The target is a DUF736 domain-containing protein from Pseudomonadota.

Target sequence: MICGNFTTTDHGFSGEIRFFGKREQVVLLPIEGQDNEKAPHFRIVAADDERIEFGAAWRKTSKEKRDYISFKLNPVVAQPVYLRLFESETVAGEYELLAS

Starting minibinder sequence: NNSFYSAEELFIIFFPLMVQAAVFLDKVEKELEEGLDEESKEKYRRKIEKFLRTIDYLLRYIEDKENKRVLRYARRELKKLRRKL

Folding the sequences together gives this model.
């Protein structure tokens, strides 16, 4: 299920996440100065207010050797939702947010 | 009984909850078409109840009419899925 679309920015990613016919504009902001290899690489925030944070994201490589961004949305019900952002195989520069 | 959460704090809960619900509904509907064992059905019923409780909590406090409509829609879809399990 594709639940969002993003494009690159100078410092990260910008796009939207979709649910139940609604669209929310979202930005991935880089986190710098981290020496911890497990620390997130991005904050997932509202496009219109960077103080509103929904989760964190990491650059990763799949078993099939495809680079992607792993989204971890803050847990509300039980466990966090994990989503993966891959570059589109058909439209260069477009990225698709996939439910795992 | 009054929420001390601001509109921003309620939205921070609302957004991930709705994404979780949408992903959950899509996943379970597909698995149900392929066949589910009873253990999986029980697990999903419990998760549906957690979703429904949290949605009902937000409906009491969220004032944004569009977000309330989304919550009610998600609630309806979760209840439909519950009936199939």
């Amino acid at each position: 299920m594709i639940c969002g679309n993003f494009t690159t920015t100078d410092h990260g990613f910008s796009g939207e996440i979709r649910f139940f016919g609604k669209r929310e504009q979202v930005v991935l902001l880089p986190i710098e100065g981290q020496d911890n290899e497990k620390a997130p690489h991005f904050r997932i925030v509202a496009a219109d207010d960077e103080r509103i944070e929904f989760g964190a994201a990491w650059r990763k490589t799949s078993k099939e050797k495809r680079d992607y961004i792993s989204f971890k949305l803050n847990p509300v019900v039980a466990q966090p939702v994990y989503l993966r952002l891959f570059e589109s195989e058909t439209v260069a520069g477009e990225y698709e947010l996939l439910a795992s | 009984n009054n929420s001390f959460y601001s509109a921003e704090e309620l939205f921070i809960i609302f957004f991930p909850l709705m994404v979780q619900a949408a992903v959950f509904l899509d996943k379970v509907e597909k698995e149900l078409e392929e066949g589910l064992d009873e253990e999986s059905k029980e697990k999903y019923r419990r998760k549906i109840e957690k979703f429904l409780r949290t949605i009902d909590y937000l409906l009491r406090y969220i004032e944004d009419k569009e977000n309330k409509r989304v919550l009610r829609y998600a609630r309806r879809e979760l209840k439909k899925l519950r009936r199939k399990l």

All structures and outcomes here are computed by a predictive model, and none is measured.

## Variant 1: V19F

The swap enlarges V19, which sits in the binder's first helix against target F19 and L73. By the model, the variant is far less likely to bind than the starting design, which remains the baseline. No reliable complex emerges, perhaps because the site has no room for a ring.

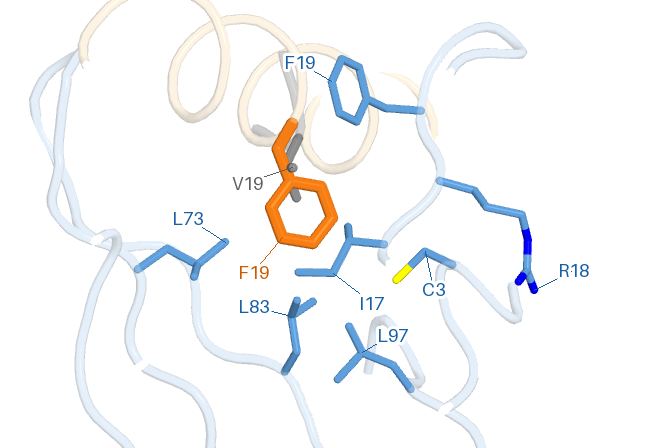
Binder V19F, with the old side chain gray, the new one orange and target residues, including F19 and L73, blue. The close-ups each come from a single predicted structure, whose polar contacts are dashed; the text counts only contacts that most of the models share.

## Variant 2: Q20F, E29S, L71A, Y73R

Binder Q20 hydrogen-bonds to the target backbone at V77 and Q79 and touches V81. Binder Y73 rests on target F20, while E29 and L71 have no steady partner. Predicted binding becomes less likely, and the binder's placement is uncertain. Phenylalanine cannot make glutamine's hydrogen bonds, a plausible cost, though the other swaps may contribute.

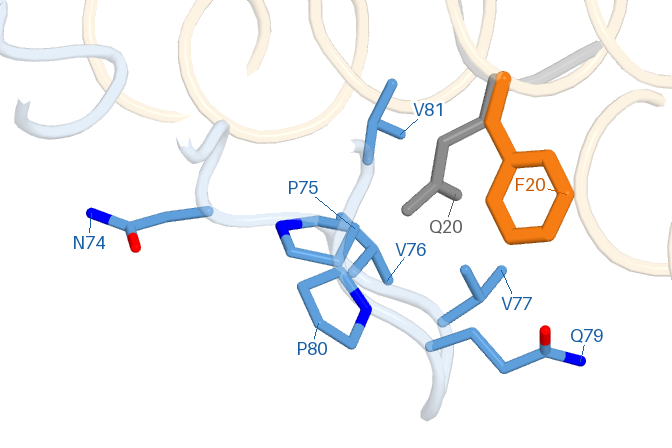
Binder Q20F beside target V77, Q79 and V81.

## Variant 3: F11Y

A hydroxyl is added to binder F11, which lies against target E24 and F54. The model finds binding about as likely as before, so the baseline stays. The tyrosine hydrogen-bonds to E24 and also reaches target I52. The new bond may only repay the cost of taking both polar groups out of water.

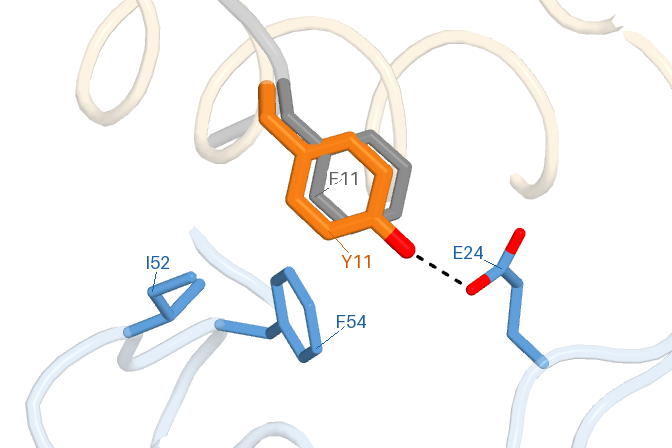
Binder F11Y with target E24, I52 and F54.

## Variant 4: F14L, L25E, K47R, E66Q

Binder F14 and L25 cover target F19 and F20, respectively, while K47 and E66 graze target V77 and K22. This combination is far less likely to bind, by the model, and yields no dependable structure. Losing a ring and placing a charge beside a hydrophobic patch are both possible causes.

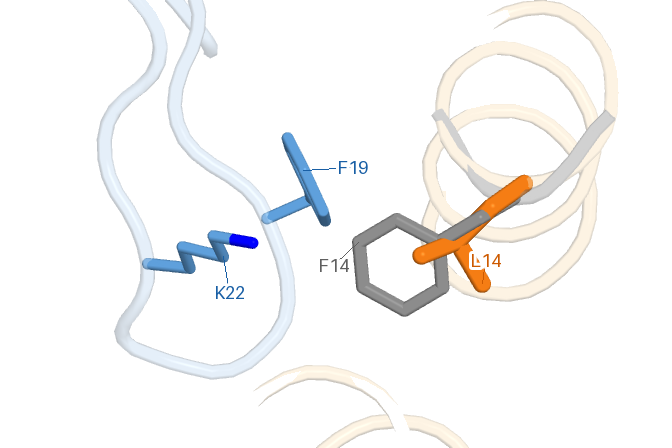
Binder F14L near target F19 and K22.

## Variant 5: Y73R

Y73, in the binder's third helix, leans on target F20. With arginine there, the predicted chance of binding hardly moves, and the swap is not kept. Arginine preserves the contact and adds a hydrogen bond to the F20 backbone, suggesting that its long chain can stand in for the ring. This swap alone does not explain variant 2.

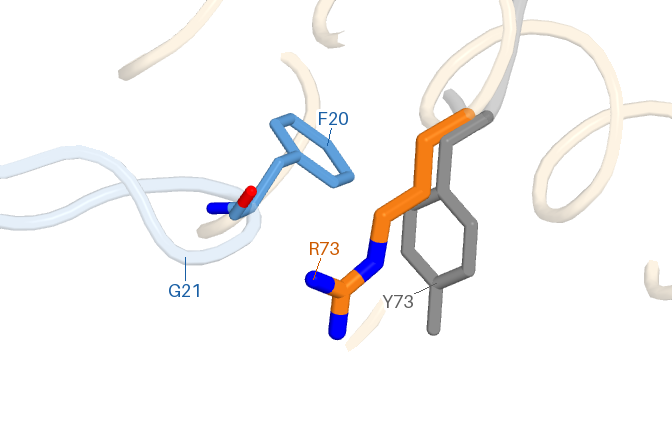
Binder Y73R beside target F20 and G21.

## Variant 6: F11N, A21L, D26M

Along the binder's first helix, F11 meets target E24 and F54, A21 meets target F20, and D26 meets target M1. The model makes binding far less likely and cannot settle on an arrangement. Asparagine may give up useful aromatic surface, or leucine may crowd a space suited to alanine.

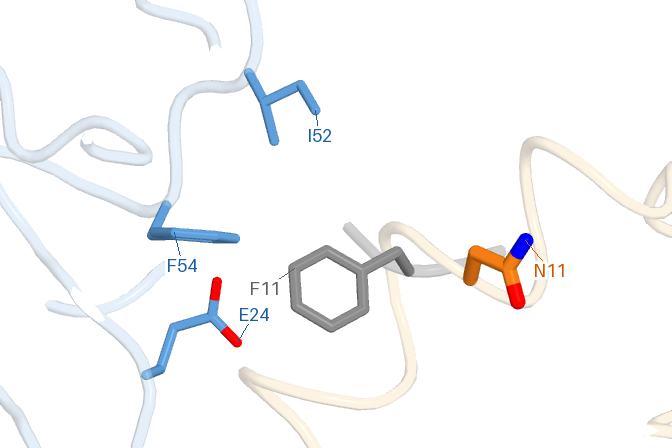
Binder F11N with target E24, I52 and F54.

## Variant 7: P16N

Binder P16 lies within the first helix and touches target V76. Asparagine here makes the design far more likely to bind, by the model, and the variant becomes the baseline. N16 trades that contact for a hydrogen bond to the backbone of target F54. Its amide probably satisfies an exposed polar group on that strand, and removing proline may also steady the helix.

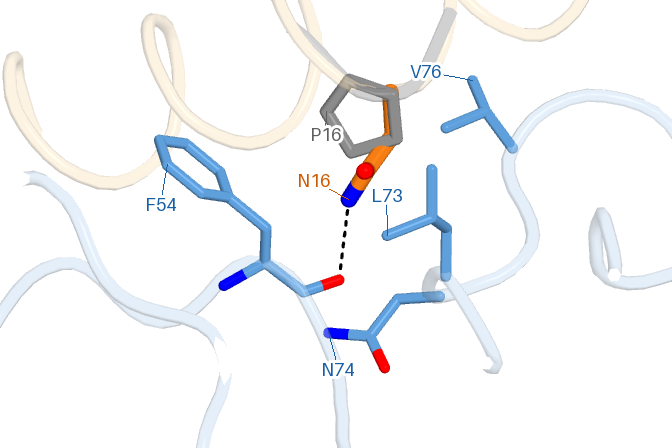
Binder P16N among target F54, L73, N74 and V76.

## Variant 8: F14W

The swap enlarges binder F14, the ring beside target F19. The modelled likelihood of binding is essentially unchanged, and the baseline stands. Tryptophan extends to target K22 and E24, but binder N67 loses its hydrogen bond to K22, so gain and loss may cancel.

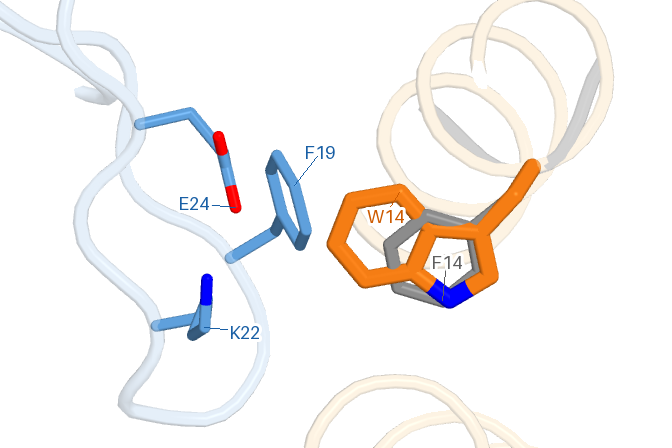
Binder F14W against target F19, K22 and E24.

## Variant 9: N16W, M18V, A22M

Binder N16 bonds to the target F54 backbone, M18 spans target F19 and F20, and A22 touches the latter. Binding is far less likely in the prediction, with no trustworthy complex to inspect. Replacing the small amide with a bulky ring is a reasonable suspect, but the other swaps could also spoil the fit.

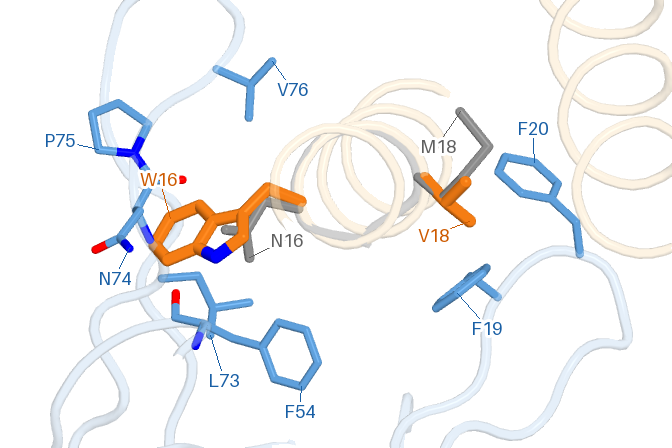
Binder N16W and M18V, overlaid on the earlier design's pose, near target F19, F20 and F54.

## Variant 10: Y73R

Binder Y73, still against target F20, is swapped again, now with N16 present. The variant is about as likely to bind as the baseline, by the model, and is set aside. Arginine again bonds to the F20 backbone, and binder E77 joins in touching that residue. The extra contacts bring no evident benefit.

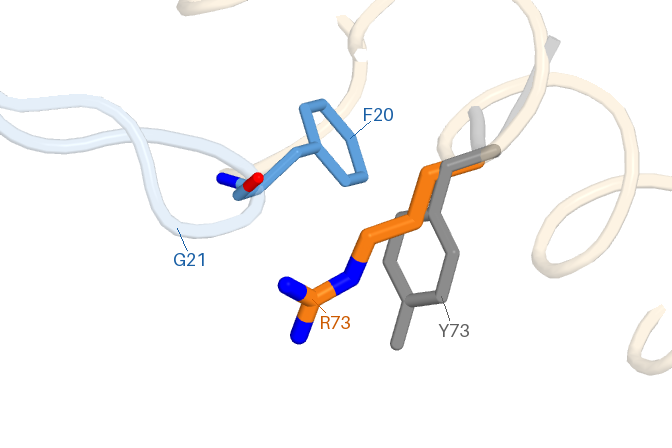
Binder Y73R with target F20 and G21.

## Variant 11: E8R, F11Y, F14W, T54V

Binder E8, originally paired with target R51, has no steady partner in this baseline. Binder F11 touches target E24, I52 and F54, binder F14 touches target F19, and binder T54 skims target V76 and V77. The model judges the variant more likely to bind, and all four swaps carry forward.

R8 lies along target R51 and I52 despite the neighboring positive charge. Y11 hydrogen-bonds to target E24, W14 reaches target K22 and E24, and N16 gains target N74, while binder N67 loses its bond to K22. Both aromatic swaps are neutral alone, so the gain may come from the other two or from the combination.

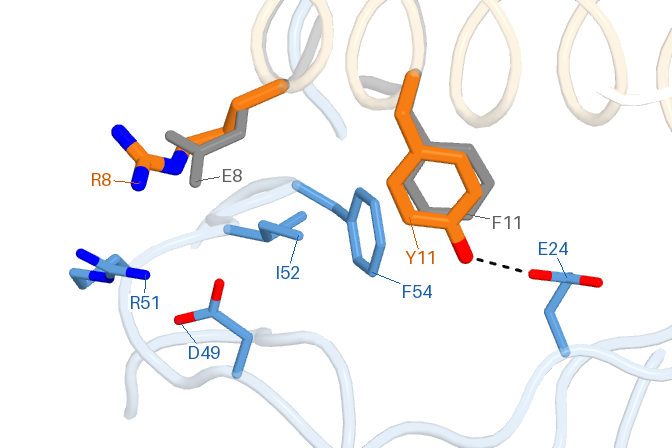
Binder F11Y and E8R with target E24, R51, I52 and F54.

## Variant 12: L25F, V70A, A74G

Binder L25, V70 and A74 all contact target F20, and V70 also meets target F19 and K22. The result is less likely to bind, by the model. A70 retains only K22, while F25 and G74 merely brush F20. Loosened packing around that ring probably outweighs a new salt bridge from binder E66 to K22 and a contact from binder E77 to F20.

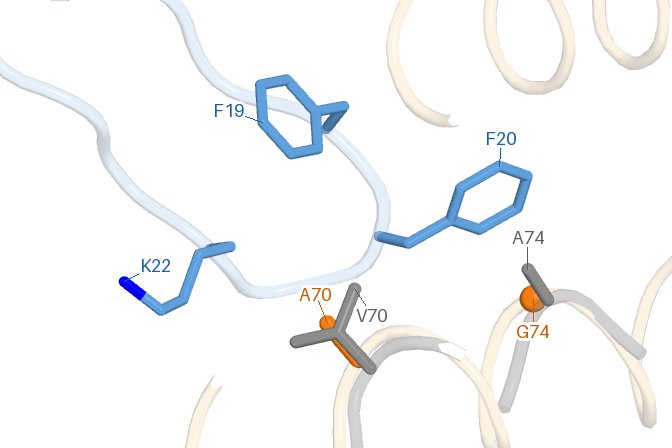
Binder V70A and A74G beside target F19, F20 and K22.

## Variant 13: I13M, K47M, V70T

Binder I13 grazes target V76, K47 rests on target V77, and V70 meets target F19, F20 and K22. Predicted binding becomes more likely, giving a new baseline. M13 remains peripheral, M47 shifts to target A78, and T70 keeps both rings but leaves K22. Methionine may suit the nonpolar loop better than lysine does, although the contacts single out no cause.

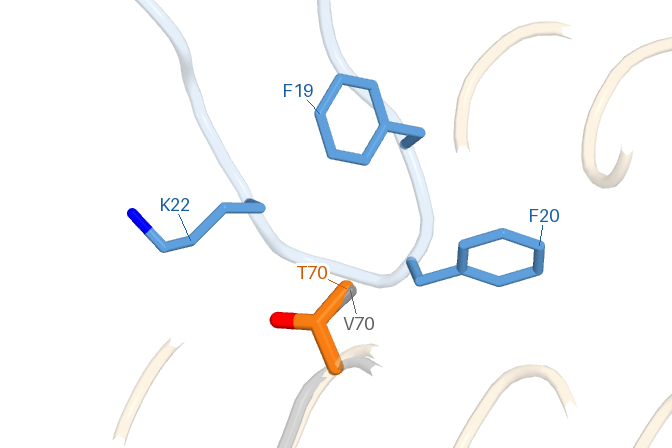
Binder V70T beside target F19, F20 and K22.

## Variant 14: R8Y

Binder R8 touches target I52 and the like-charged R51. Tyrosine leaves the design about equally likely to bind in the model and is not adopted. It keeps both contacts and hydrogen-bonds to target D49 and R51, while binder N16 loses its packing against target F54. Competition from water may limit the value of these bonds.

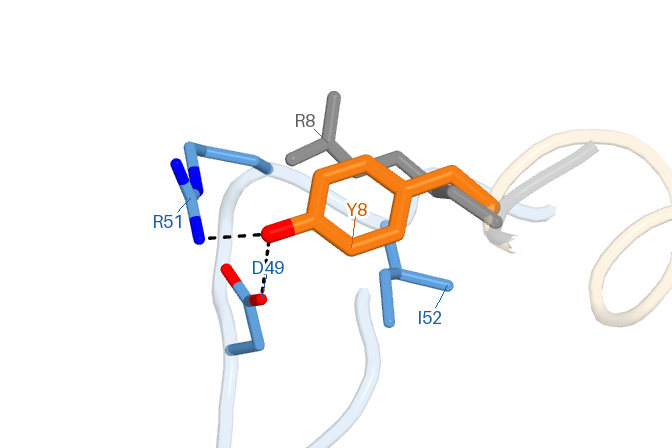
Binder R8Y with target D49, R51 and I52.

## Variant 15: R8H, A22I, D26Y

Binder R8 meets target R51 and I52, A22 meets target F20, and D26 meets target M1. The computed chance of binding stays level, and the baseline holds. H8 keeps only I52, I22 adds target M1 and F19, and Y26 bonds to the M1 backbone. Other contacts come and go, including the loss of binder T70's hold on target F19, suggesting a rearrangement with little net gain.

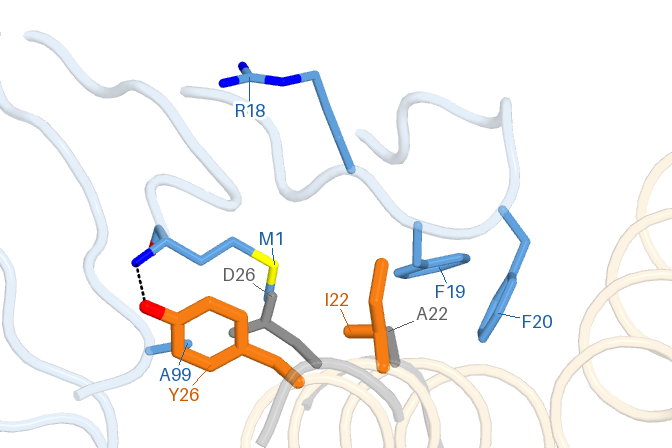
Binder A22I and D26Y near target M1, F19 and F20.

## Variant 16: Y73F

This swap removes the hydroxyl from binder Y73, next to target F20. By the model, binding is about as likely as before, so tyrosine stays. Phenylalanine keeps the contact and binder T70 picks up target K22. The hydroxyl appears dispensable.

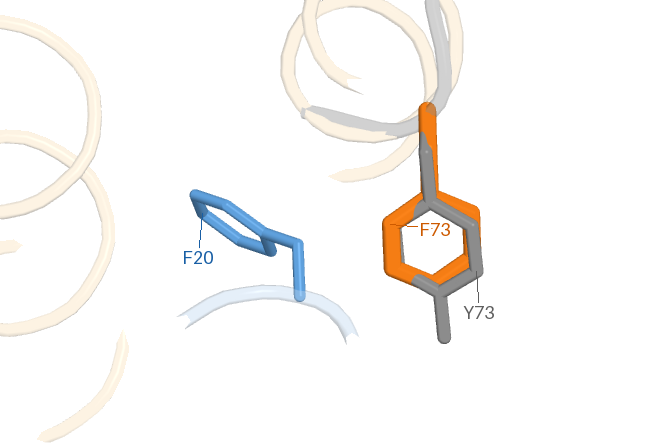
Binder Y73F against target F20.

## Variant 17: R8K, M13I, T70V

Binder R8 lies on target R51 and I52, M13 brushes target V76, and T70 touches target F19 and F20. The predicted likelihood of binding changes little, and nothing carries forward. K8 forms a salt bridge with target D49, and V70 regains target K22. Undoing two swaps from variant 13 without clear cost hints that K47M matters there, although R8K could mask a loss.

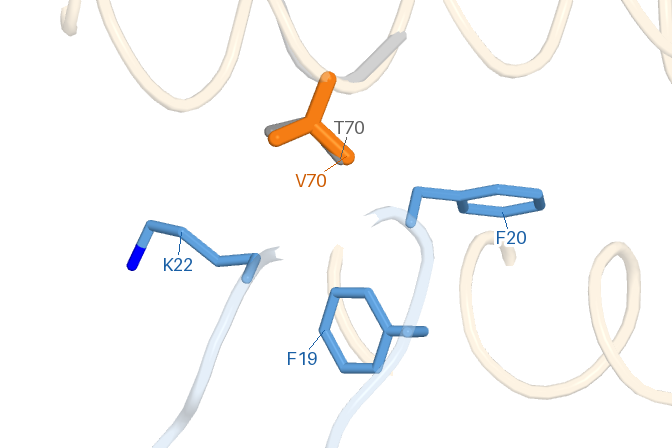
Binder T70V with target F19, F20 and K22.

## Variant 18: D26M

Binder D26 sits against target M1. With methionine, the model finds the design neither clearly more nor less likely to bind, and the baseline stays. M26 keeps M1 and adds target A99, but binder V23 loses A99, so one contact may simply replace another.

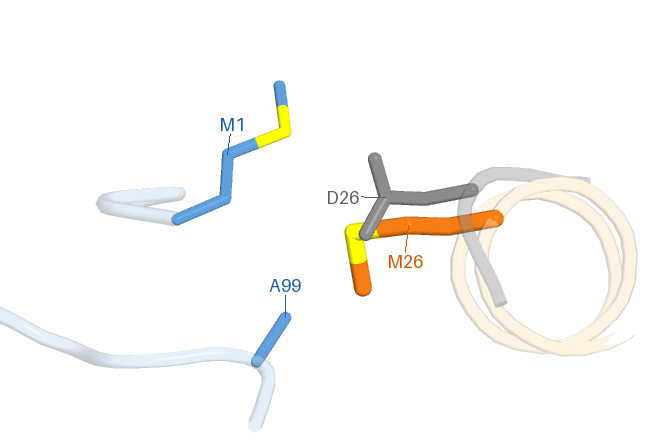
Binder D26M with target M1 and A99.

## Variant 19: F15K, M47G, Y73S

Binder F15 nestles among target I17, F19, E24, V26 and F54, while M47 touches target A78 and Y73 touches target F20. The variant is far less likely to bind, by the model, and has no well-defined placement. Burying lysine in a largely hydrophobic site is probably costly even with E24 nearby, and the other swaps also remove packing surface.

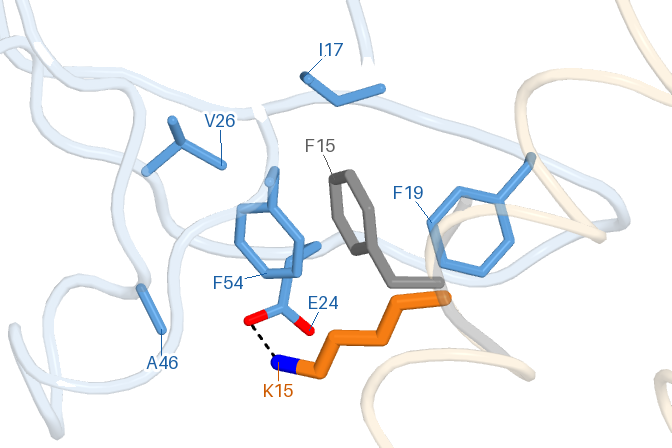
Binder F15K among target I17, F19, E24, V26 and F54.

## The resulting design

The best design overall is variant 13, which carries E8R, F11Y, I13M, F14W, P16N, K47M, T54V and V70T. Its interface is confidently predicted, and by the model it is far more likely to bind than the starting design.

Final sequence: NNSFYSARELYIMWFNLMVQAAVFLDKVEKELEEGLDEESKEKYRRMIEKFLRVIDYLLRYIEDKENKRTLRYARRELKKLRRKL

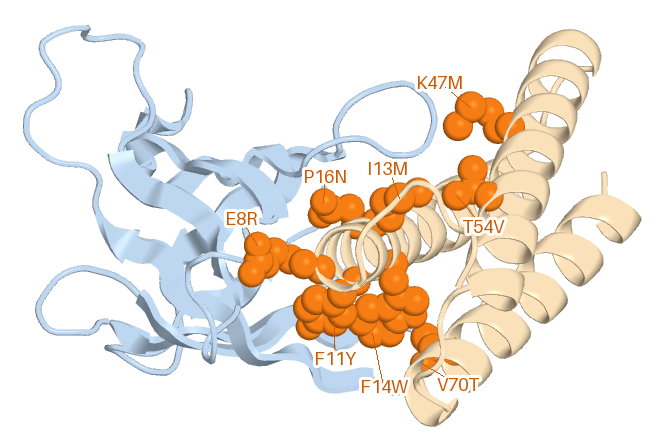
The final complex, with the target pale blue, the binder pale orange and side chains that differ from the start as orange spheres.

## What the target wants

The predictions favor a hydrophobic helix face with well-placed amides that bond to the target backbone. Asparagine at binder position 16, bonding to target F54, is the only swap that brings a large gain alone. Binder Q20 similarly holds the backbone of target V76, V77 and Q79. Aromatic residues at binder positions 11, 14 and 15 cover the strand surface around target F19, E24 and F54, and position 19 favors compact valine over phenylalanine.

Target F20 is enclosed by binder M18, A21, A22, L25, T70, Y73 and A74, a mostly nonpolar mix of large and small side chains, while M47 and F51 meet the target loop at A78 and V77. Binder positions 8, 26 and 73 accept varied chemistry, and extra hydrogen bonds there bring no clear predicted gain.

Beyond a ring at binder position 19, the warnings come from combined swaps and are less certain. The predictions disfavor designs that replace the amides at 16 or 20 with rings, put charge at 15 or 25, remove the rings at 11 or 14, or thin the packing around target F20.